Replacements in a minibinder against a GlcG/HbpS family protein

The target is a GlcG/HbpS family heme-binding protein from Pseudomonadota.

Target sequence: MTGNQSLLTERSIDAQTATRLIEVAEDGAREIGARVSIAVVDHGGHLVAFRRMDGAYPGSIEASIGKARSCAGFRTPLAQFGKMAEHQSWLGNLPGLIPLGGAVPLWTGEPNESDFVGAVSVSGHTEDTEQQLAERAAQAFRV

Starting binder sequence: SSEEELERLLGEVEDYPDAAEIVEQMAEEYLEELARLASSGGGVSPEKVEKVRENFKPPVINFARAALKAFEEEERAQ

Computed backbone of the complex, before any changes:
């Protein structure tokens, strides 16, 4: 061991697991008649998996990918920033932040006490519904 | 180091009260998490405390950088 390491090792969600989370969110959307786009990004905010349900607006594609990336950049459920933006409108101009609910971080165990490994997002419905679907998917994530 | 970067950003954020307020809310969440760890029976795991601290730093740094960039760009647009 040299003792002079200049490299980091980070864990990220894999594609198979990301696809499973997408299926959980999609099932939730179907239960309520919603048609959404669902994105999962890795630790660095890069896209791992994506699904657009038939009938989801094309605008939901970039919205879901952007929200997932934004969530990964702040490791915080986007609904928290969405609530802040109701009184702090300048948050809408913050580079890298999309202050709208619908994305949650993915943790290998208890939030904040474990490793951050990615984020999952949902777009194409009301903000509260999108957040609830993203939370449902994240709750199904197990290491 | 990320500690040095965080200290610098926190100092600069003080010039922008709206951003400083949000940083304070993030810090309160961090202090609440540490308090929960301290109140658990059987002692506090140093490894859990360090994990919580390391998980807290990136979102605060990212927020502070983005906020400073946004306010500096607004000032230049004047």
């Amino acid at each position: 061991m040299t003792g002079n390491q200049s490299l980091l090792t980070e864990r990220s969600i894999d594609a198979q697991t990301a696809t499973r989370l997408i299926e959980v969110a999609e099932d939730g959307a179907r239960e309520i008649g919603a048609r959404v786009s669902i994105a999962v990004v890795d630790h660095g905010g890069h896209l791992v998996a994506f699904r657009r349900m038939d009938g989801a607006y094309p605008g939901s594609i970039e919205a879901s990918i952007g929200k997932a990336r934004s969530c990964a950049g702040f490791r915080t459920p986007l609904a928290q920033f969405g609530k802040m933006a109701e009184h702090q409108s300048w948050l809408g101009n913050l580079p890298g932040l999309i202050p709208l609910g619908g994305a949650v971080p993915l943790w290998t165990g208890e939030p904040n006490e474990s490793d951050f490994v990615g984020a999952v997002s949902v777009s194409g419905h009301t903000e509260d519904t999108e957040q609830q679907l993203a939370e449902r998917a994240a709750q199904a994530f197990r290491v | 180091s990320s500690e040095e970067e965080l200290e610098r950003l926190l100092g600069e954020v003080e010039d922008y009260p709206d951003a400083a307020e949000i940083v304070e809310q993030m810090a309160e969440e961090y202090l609440e998490e540490l308090a929960r760890l301290a109140s658990s029976g059987g002692g506090v795991s140093p490894e859990k405390v360090e994990k919580v601290r390391e998980n807290f730093k990136p979102p605060v740094i990212n927020f502070a950088r983005a906020a400073l960039k946004a306010f500096e760009e607004e000032e230049r647009a004047q």

However plausible they look, the structures and binding effects described here are computed predictions, not measurements.

Trial 1 makes the replacement A70Y, and the predicted association with the target improves greatly. The starting design has no convincing docked arrangement, whereas this one settles into place with Y70, on helix 3, against the target's W90, N93 and L94. The aromatic ring probably covers a largely hydrophobic patch that alanine is too small to reach across. A70Y is kept, and this design becomes the reference, the best so far, on which new trials are built and judged.

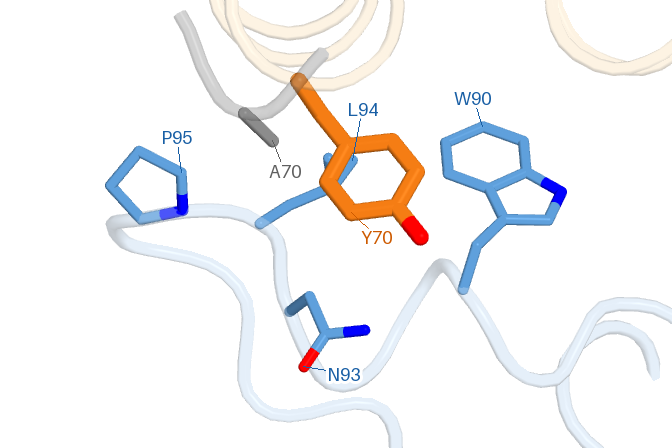
A70Y is shown with the old side chain in gray, the new one in orange, and target residues W90, N93, L94 and P95 in blue. These views use one predicted model apiece and draw its polar contacts as dashes; a bond that most other predictions lack is treated as absent in the text.

If the binder undergoes N55M, as in trial 2, its complex is expected to form far less readily. In the reference, N55 on helix 3 lies against the target's W107 and N112 and hydrogen bonds to the backbone of N112 and S114. With methionine, no reliable binding mode emerges. Its side chain cannot reproduce the amide's hydrogen bonds, which likely fasten the helix to this target loop.

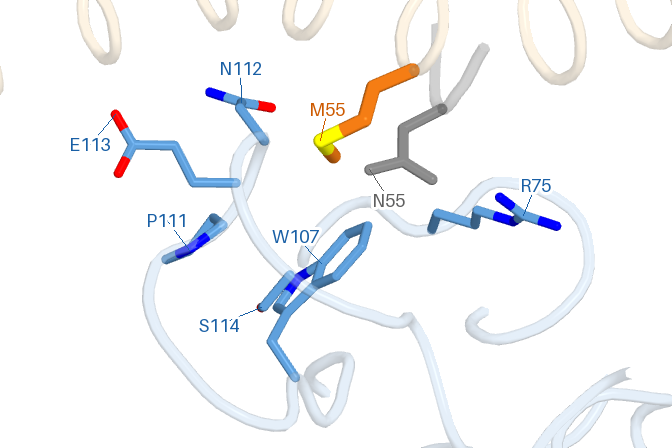
N55M is shown with target residues W107, N112, E113 and S114.

Put simply, A19E+A66I in trial 3 makes the modelled binder stick much less tightly. A19 on helix 2 only grazes the target's W90, while A66 on helix 3 rests on its L94 and P95. The variant has no dependable placement. A charge beside the tryptophan or extra bulk against the loop could be responsible, and the trial cannot separate them.

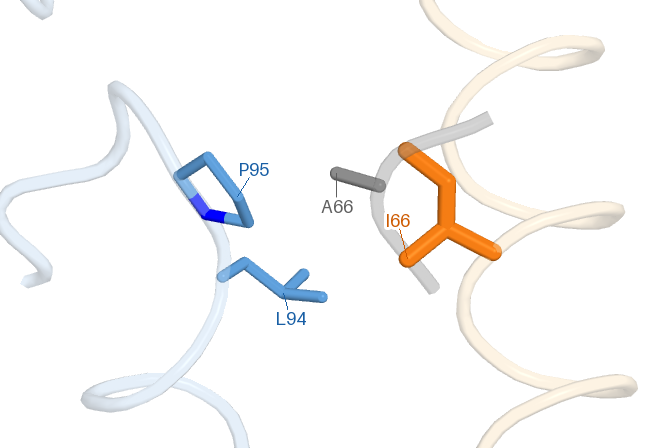
A66I is shown beside target residues L94 and P95.

With E21I+F63W in trial 4, the predicted association deteriorates sharply. E21 on helix 2 hydrogen bonds to the target's Q88, and F63 on helix 3 nestles among its F74, W90, L91 and L94. After the replacements, the docking is uncertain. Isoleucine cannot make that side-chain hydrogen bond, and tryptophan may overfill the space that phenylalanine occupies, so either could be at fault.

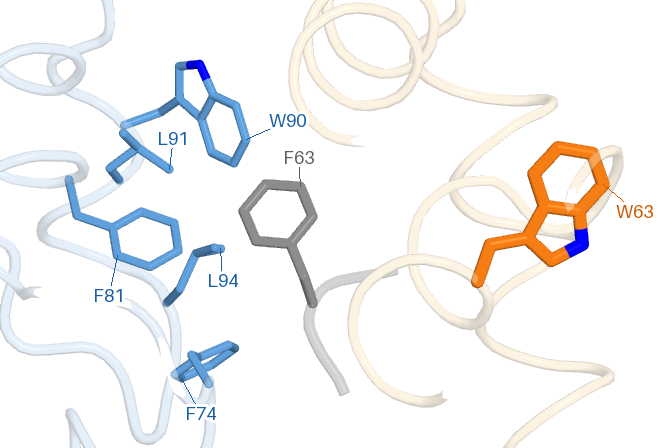
F63W is laid onto the earlier design's pose among target residues F74, F81, W90, L91 and L94.

If the binder takes A19L alone, in trial 5, the complex is predicted to form far less readily. Alanine's glancing contact with the target's W90 might suggest room for a larger hydrophobic group, yet the leucine variant finds no clear seat. Position 19 may need to stay small, perhaps for the packing of the binder's own helices. That would also fit the earlier result involving glutamate.

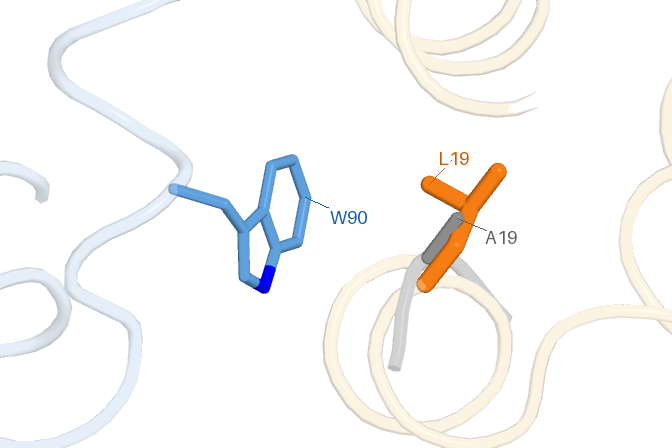
A19L is shown next to the target's W90.

In trial 6, A66V leaves the modelled binder sticking about as tightly as before. Valine meets the target's L94 and P95 just as alanine does, so a little extra bulk seems tolerated but adds nothing evident. Whether isoleucine alone would fit remains open. The reference keeps A66.

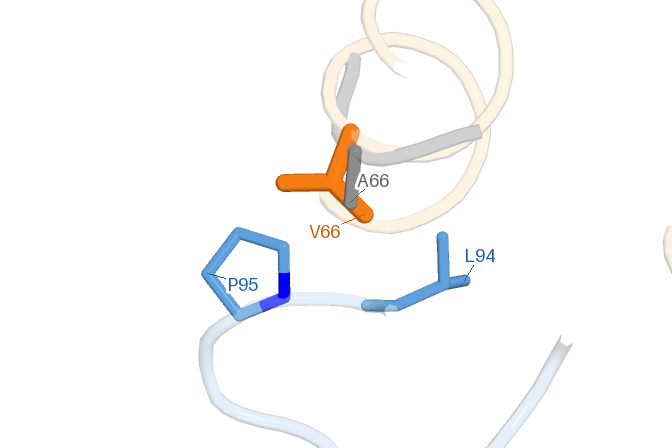
A66V is shown with target residues L94 and P95.

With L37F+N55Y in trial 7, the computed association becomes much weaker. L37 on helix 2 normally leans on the target's E113, in the same loop whose backbone the binder's N55 holds. With both aromatic rings present, the binder cannot be placed with confidence. Losing the asparagine is a plausible cause, given N55M, although the phenylalanine may contribute.

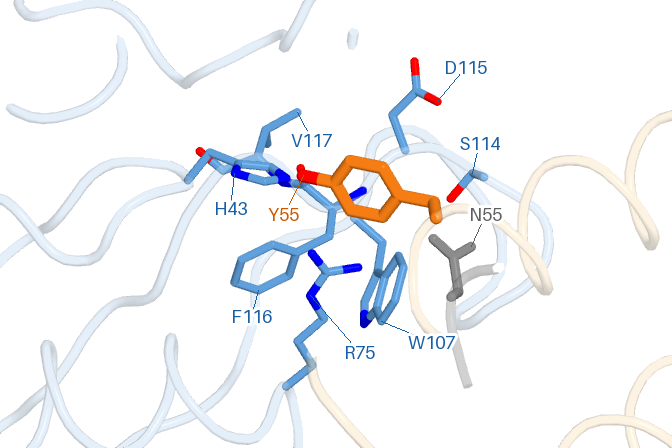
N55Y is laid onto the earlier design's pose near target residues R75, W107, S114 and D115.

If the binder undergoes N62F+F71V, in trial 8, the complex is expected to form much less readily. Both positions lie on helix 3. N62 hydrogen bonds to the backbone of the target's G73 and touches its F74, while F71 lies against its W90. The variant has no well-defined bound position. Crowding or a lost hydrogen bond at 62 could explain this, as could thinner coverage of the tryptophan by valine.

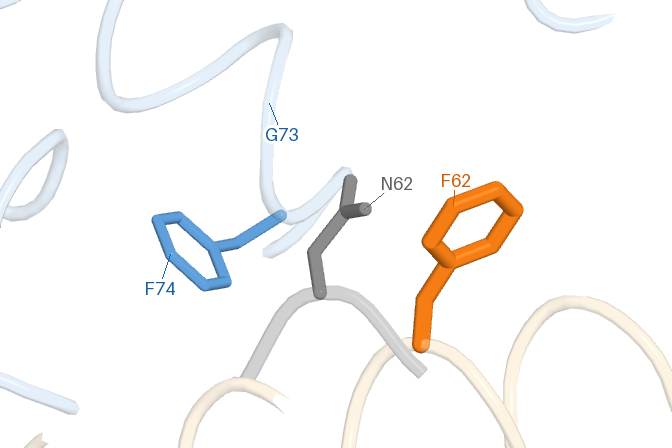
N62F is laid onto the earlier design's pose beside target residues G73 and F74.

V52S, in trial 9, makes the binder stick less tightly in the prediction. V52 on helix 3 contacts the target's N112 and E113. Serine keeps the N112 contact and adds a backbone-to-backbone hydrogen bond with it, but lets go of E113, which gains a salt bridge to the binder's K48. These polar gains apparently do not repay the loss of valine's nonpolar packing.

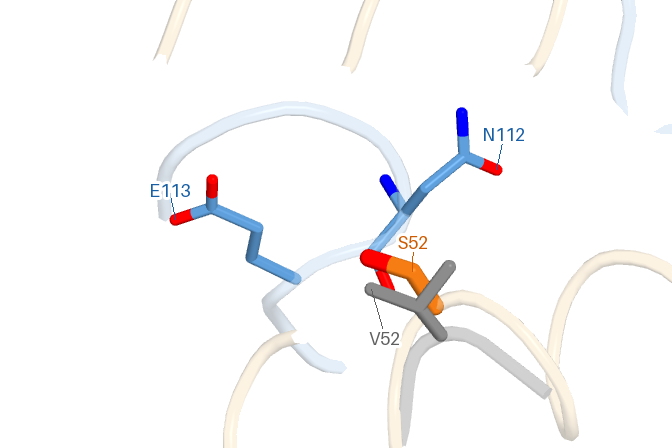
V52S is shown with target residues N112 and E113.

With D18Q+N55E in trial 10, the predicted association falls off steeply. In the reference, D18 on helix 2 rests against the target's W90, and N55 bonds to the backbone of its N112 and S114. The variant yields no trustworthy docking. Glutamate cannot donate hydrogen bonds as asparagine does, and it brings negative charge toward the target's E113 and D115. This fits the other losses involving position 55, though D18Q cannot be excluded.

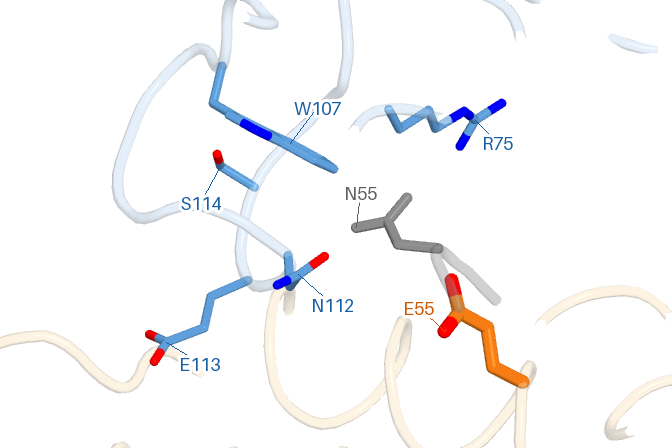
N55E is laid onto the earlier design's pose near target residues W107, N112, E113 and S114.

If the binder takes P59V, in trial 11, its complex is predicted to form about as readily. Valine, like the proline it replaces in helix 3, contacts the target's F74 and R75. Elsewhere, binder M26 reaches target F81 and binder F56 reaches target N112, while binder P58 leaves R75 and binder N62 loses both G73 and F74. The gains and losses seem to cancel, and the reference still carries only A70Y.

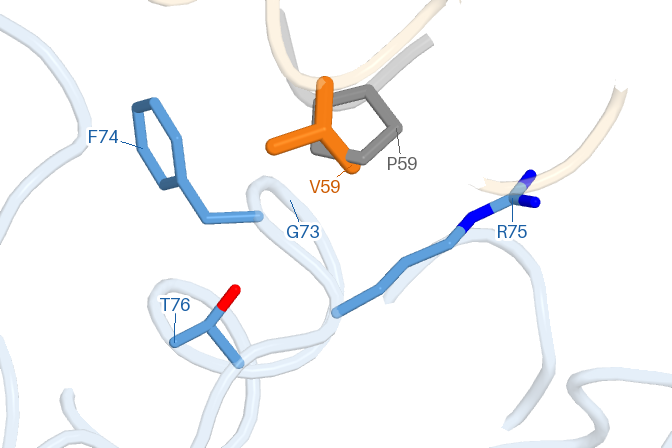
P59V is shown with target residues G73, F74, R75 and T76.

P58H+N62A, in trial 12, makes the modelled binder stick more tightly. On helix 3, H58 keeps the proline's contact with the target's R75 and takes over hydrogen bonding to the G73 backbone from N62. A62 still touches the target's F74. Binder M26 gains target F81, while binder P59 slips away from F74 and R75. Holding G73 from one helical turn earlier may seat the binder better, and removing a proline may help the helix, but neither replacement can be credited alone. Both enter the reference.

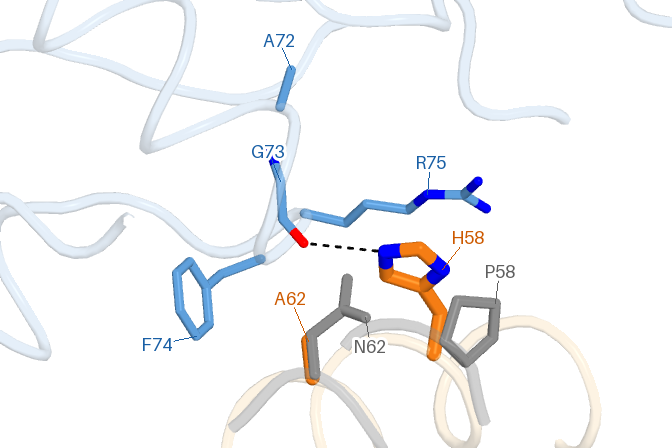
P58H+N62A is shown with target residues A72, G73, F74 and R75.

With E29T in trial 13, the predicted association seems to hold. E29 on helix 2 merely brushes the target's Q80, and threonine makes no lasting target contact. Binder H58 gains a hydrogen bond to target R75, while binder F63 and A66 lose touch with target F81 and P95, respectively. Position 29 looks peripheral, and the replacement is not kept.

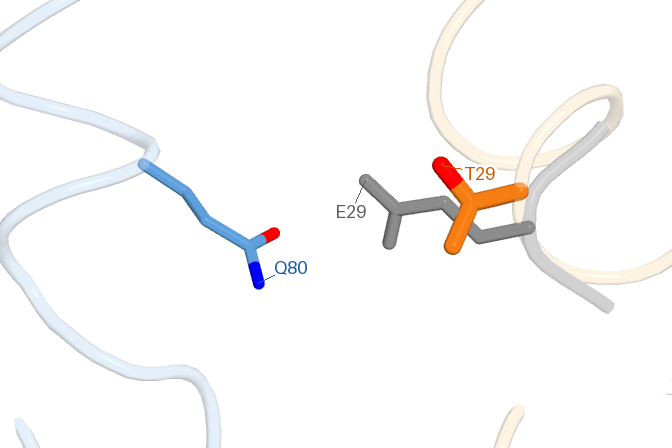
E29T is shown near the target's Q80.

If the binder undergoes E33L, in trial 14, the complex is expected to form more readily. E33 on helix 2 sits against the target's E113, putting two negative charges close together. Leucine keeps the contact without the charge, and the binder's K48 now forms a salt bridge with E113. Relief of repulsion is the likely explanation. The same bridge appears with V52S, so it does not guarantee a gain by itself. E33L joins the reference.

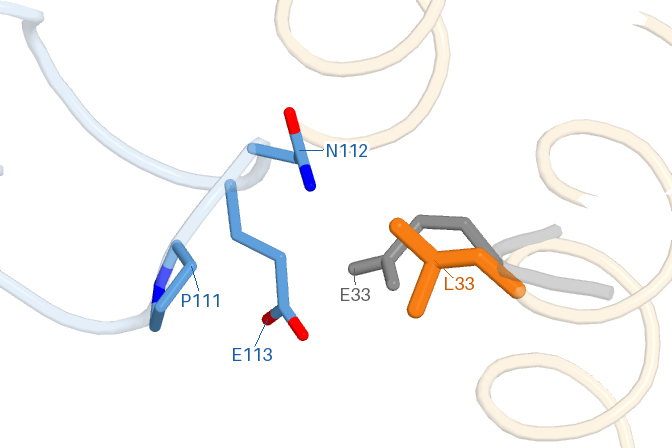
E33L is shown with target residues P111, N112 and E113.

Put simply, P59G in trial 15 makes the binder stick less tightly in the model. P59 by now only skims the target's F74 and T76, and glycine skims F74 alone. The clearer changes are nearby, where binder F56 loses target N112 and binder H58 loses its hydrogen bond to G73. Since valine is tolerated here in an earlier reference, glycine's flexibility may be loosening this stretch of helix 3. P59 stays.

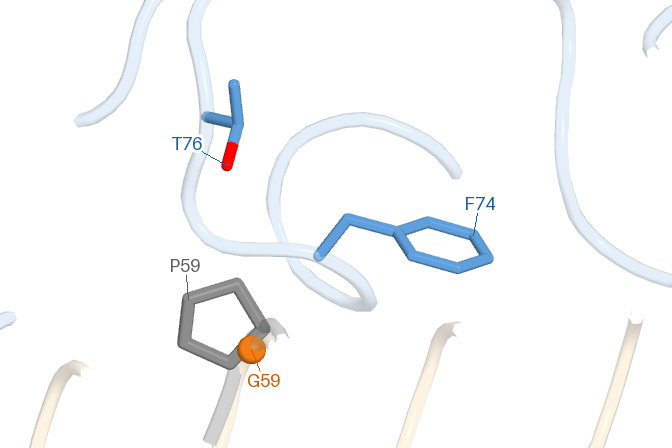
P59G is shown beside target residues F74 and T76.

With D15R+K69L in trial 16, the computed association stays about level. Position 15 on helix 1 has no persistent target contact with either side chain. On helix 3, L69 settles against the target's P95, which lysine hardly reaches, but binder A67 loses its contact with target W90. The exchange appears even, and neither replacement is carried forward.

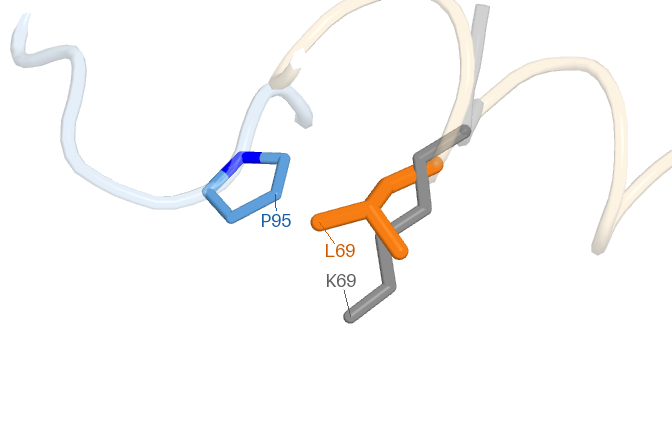
K69L is shown next to the target's P95.

The best design overall carries E33L+P58H+N62A+A70Y. It has a confidently modelled interface and is predicted to bind far better than the starting design.

Final binder sequence: SSEEELERLLGEVEDYPDAAEIVEQMAEEYLELLARLASSGGGVSPEKVEKVRENFKHPVIAFARAALKYFEEEERAQ

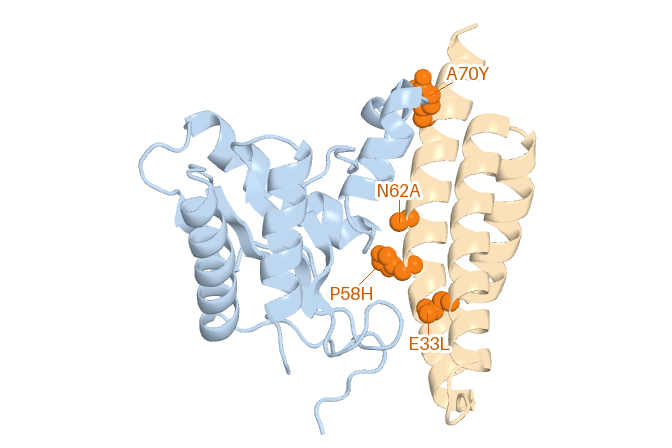
The whole final complex is shown with the target in pale blue, the binder in pale orange, and the side chains that differ from the start as orange spheres.

The predictions favor a binder that covers the target's hydrophobic surface around F74, F81, W90, L91 and L94 with aromatic and aliphatic side chains. Helix 3 does most of this, with F63 in the middle and Y70 and F71 against the target's W90, supported by I22 and M26 from helix 2. The evidence is clearest for tyrosine at 70. Small side chains fit between the rings, with alanine at 62 and 67 and either alanine or valine at 66.

Along the target's loops, the predictions favor hydrogen bonds to the backbone, from asparagine at 55 to N112 and S114, and from histidine at 58, paired with alanine at 62, to G73. The acidic E113 and D115 are best met by nonpolar binder residues at 33, 37 and 52, which surround E113, and by lysines at 48 and 51, which form salt bridges to E113 and D115, respectively.

The models argue against replacing N55, and against a negative charge at 33, serine at 52, glycine at 59 or a bulky residue at 19. Larger side chains at 37, 62 and 63 and a smaller one at 71 also deserve caution, although each is seen only alongside another replacement.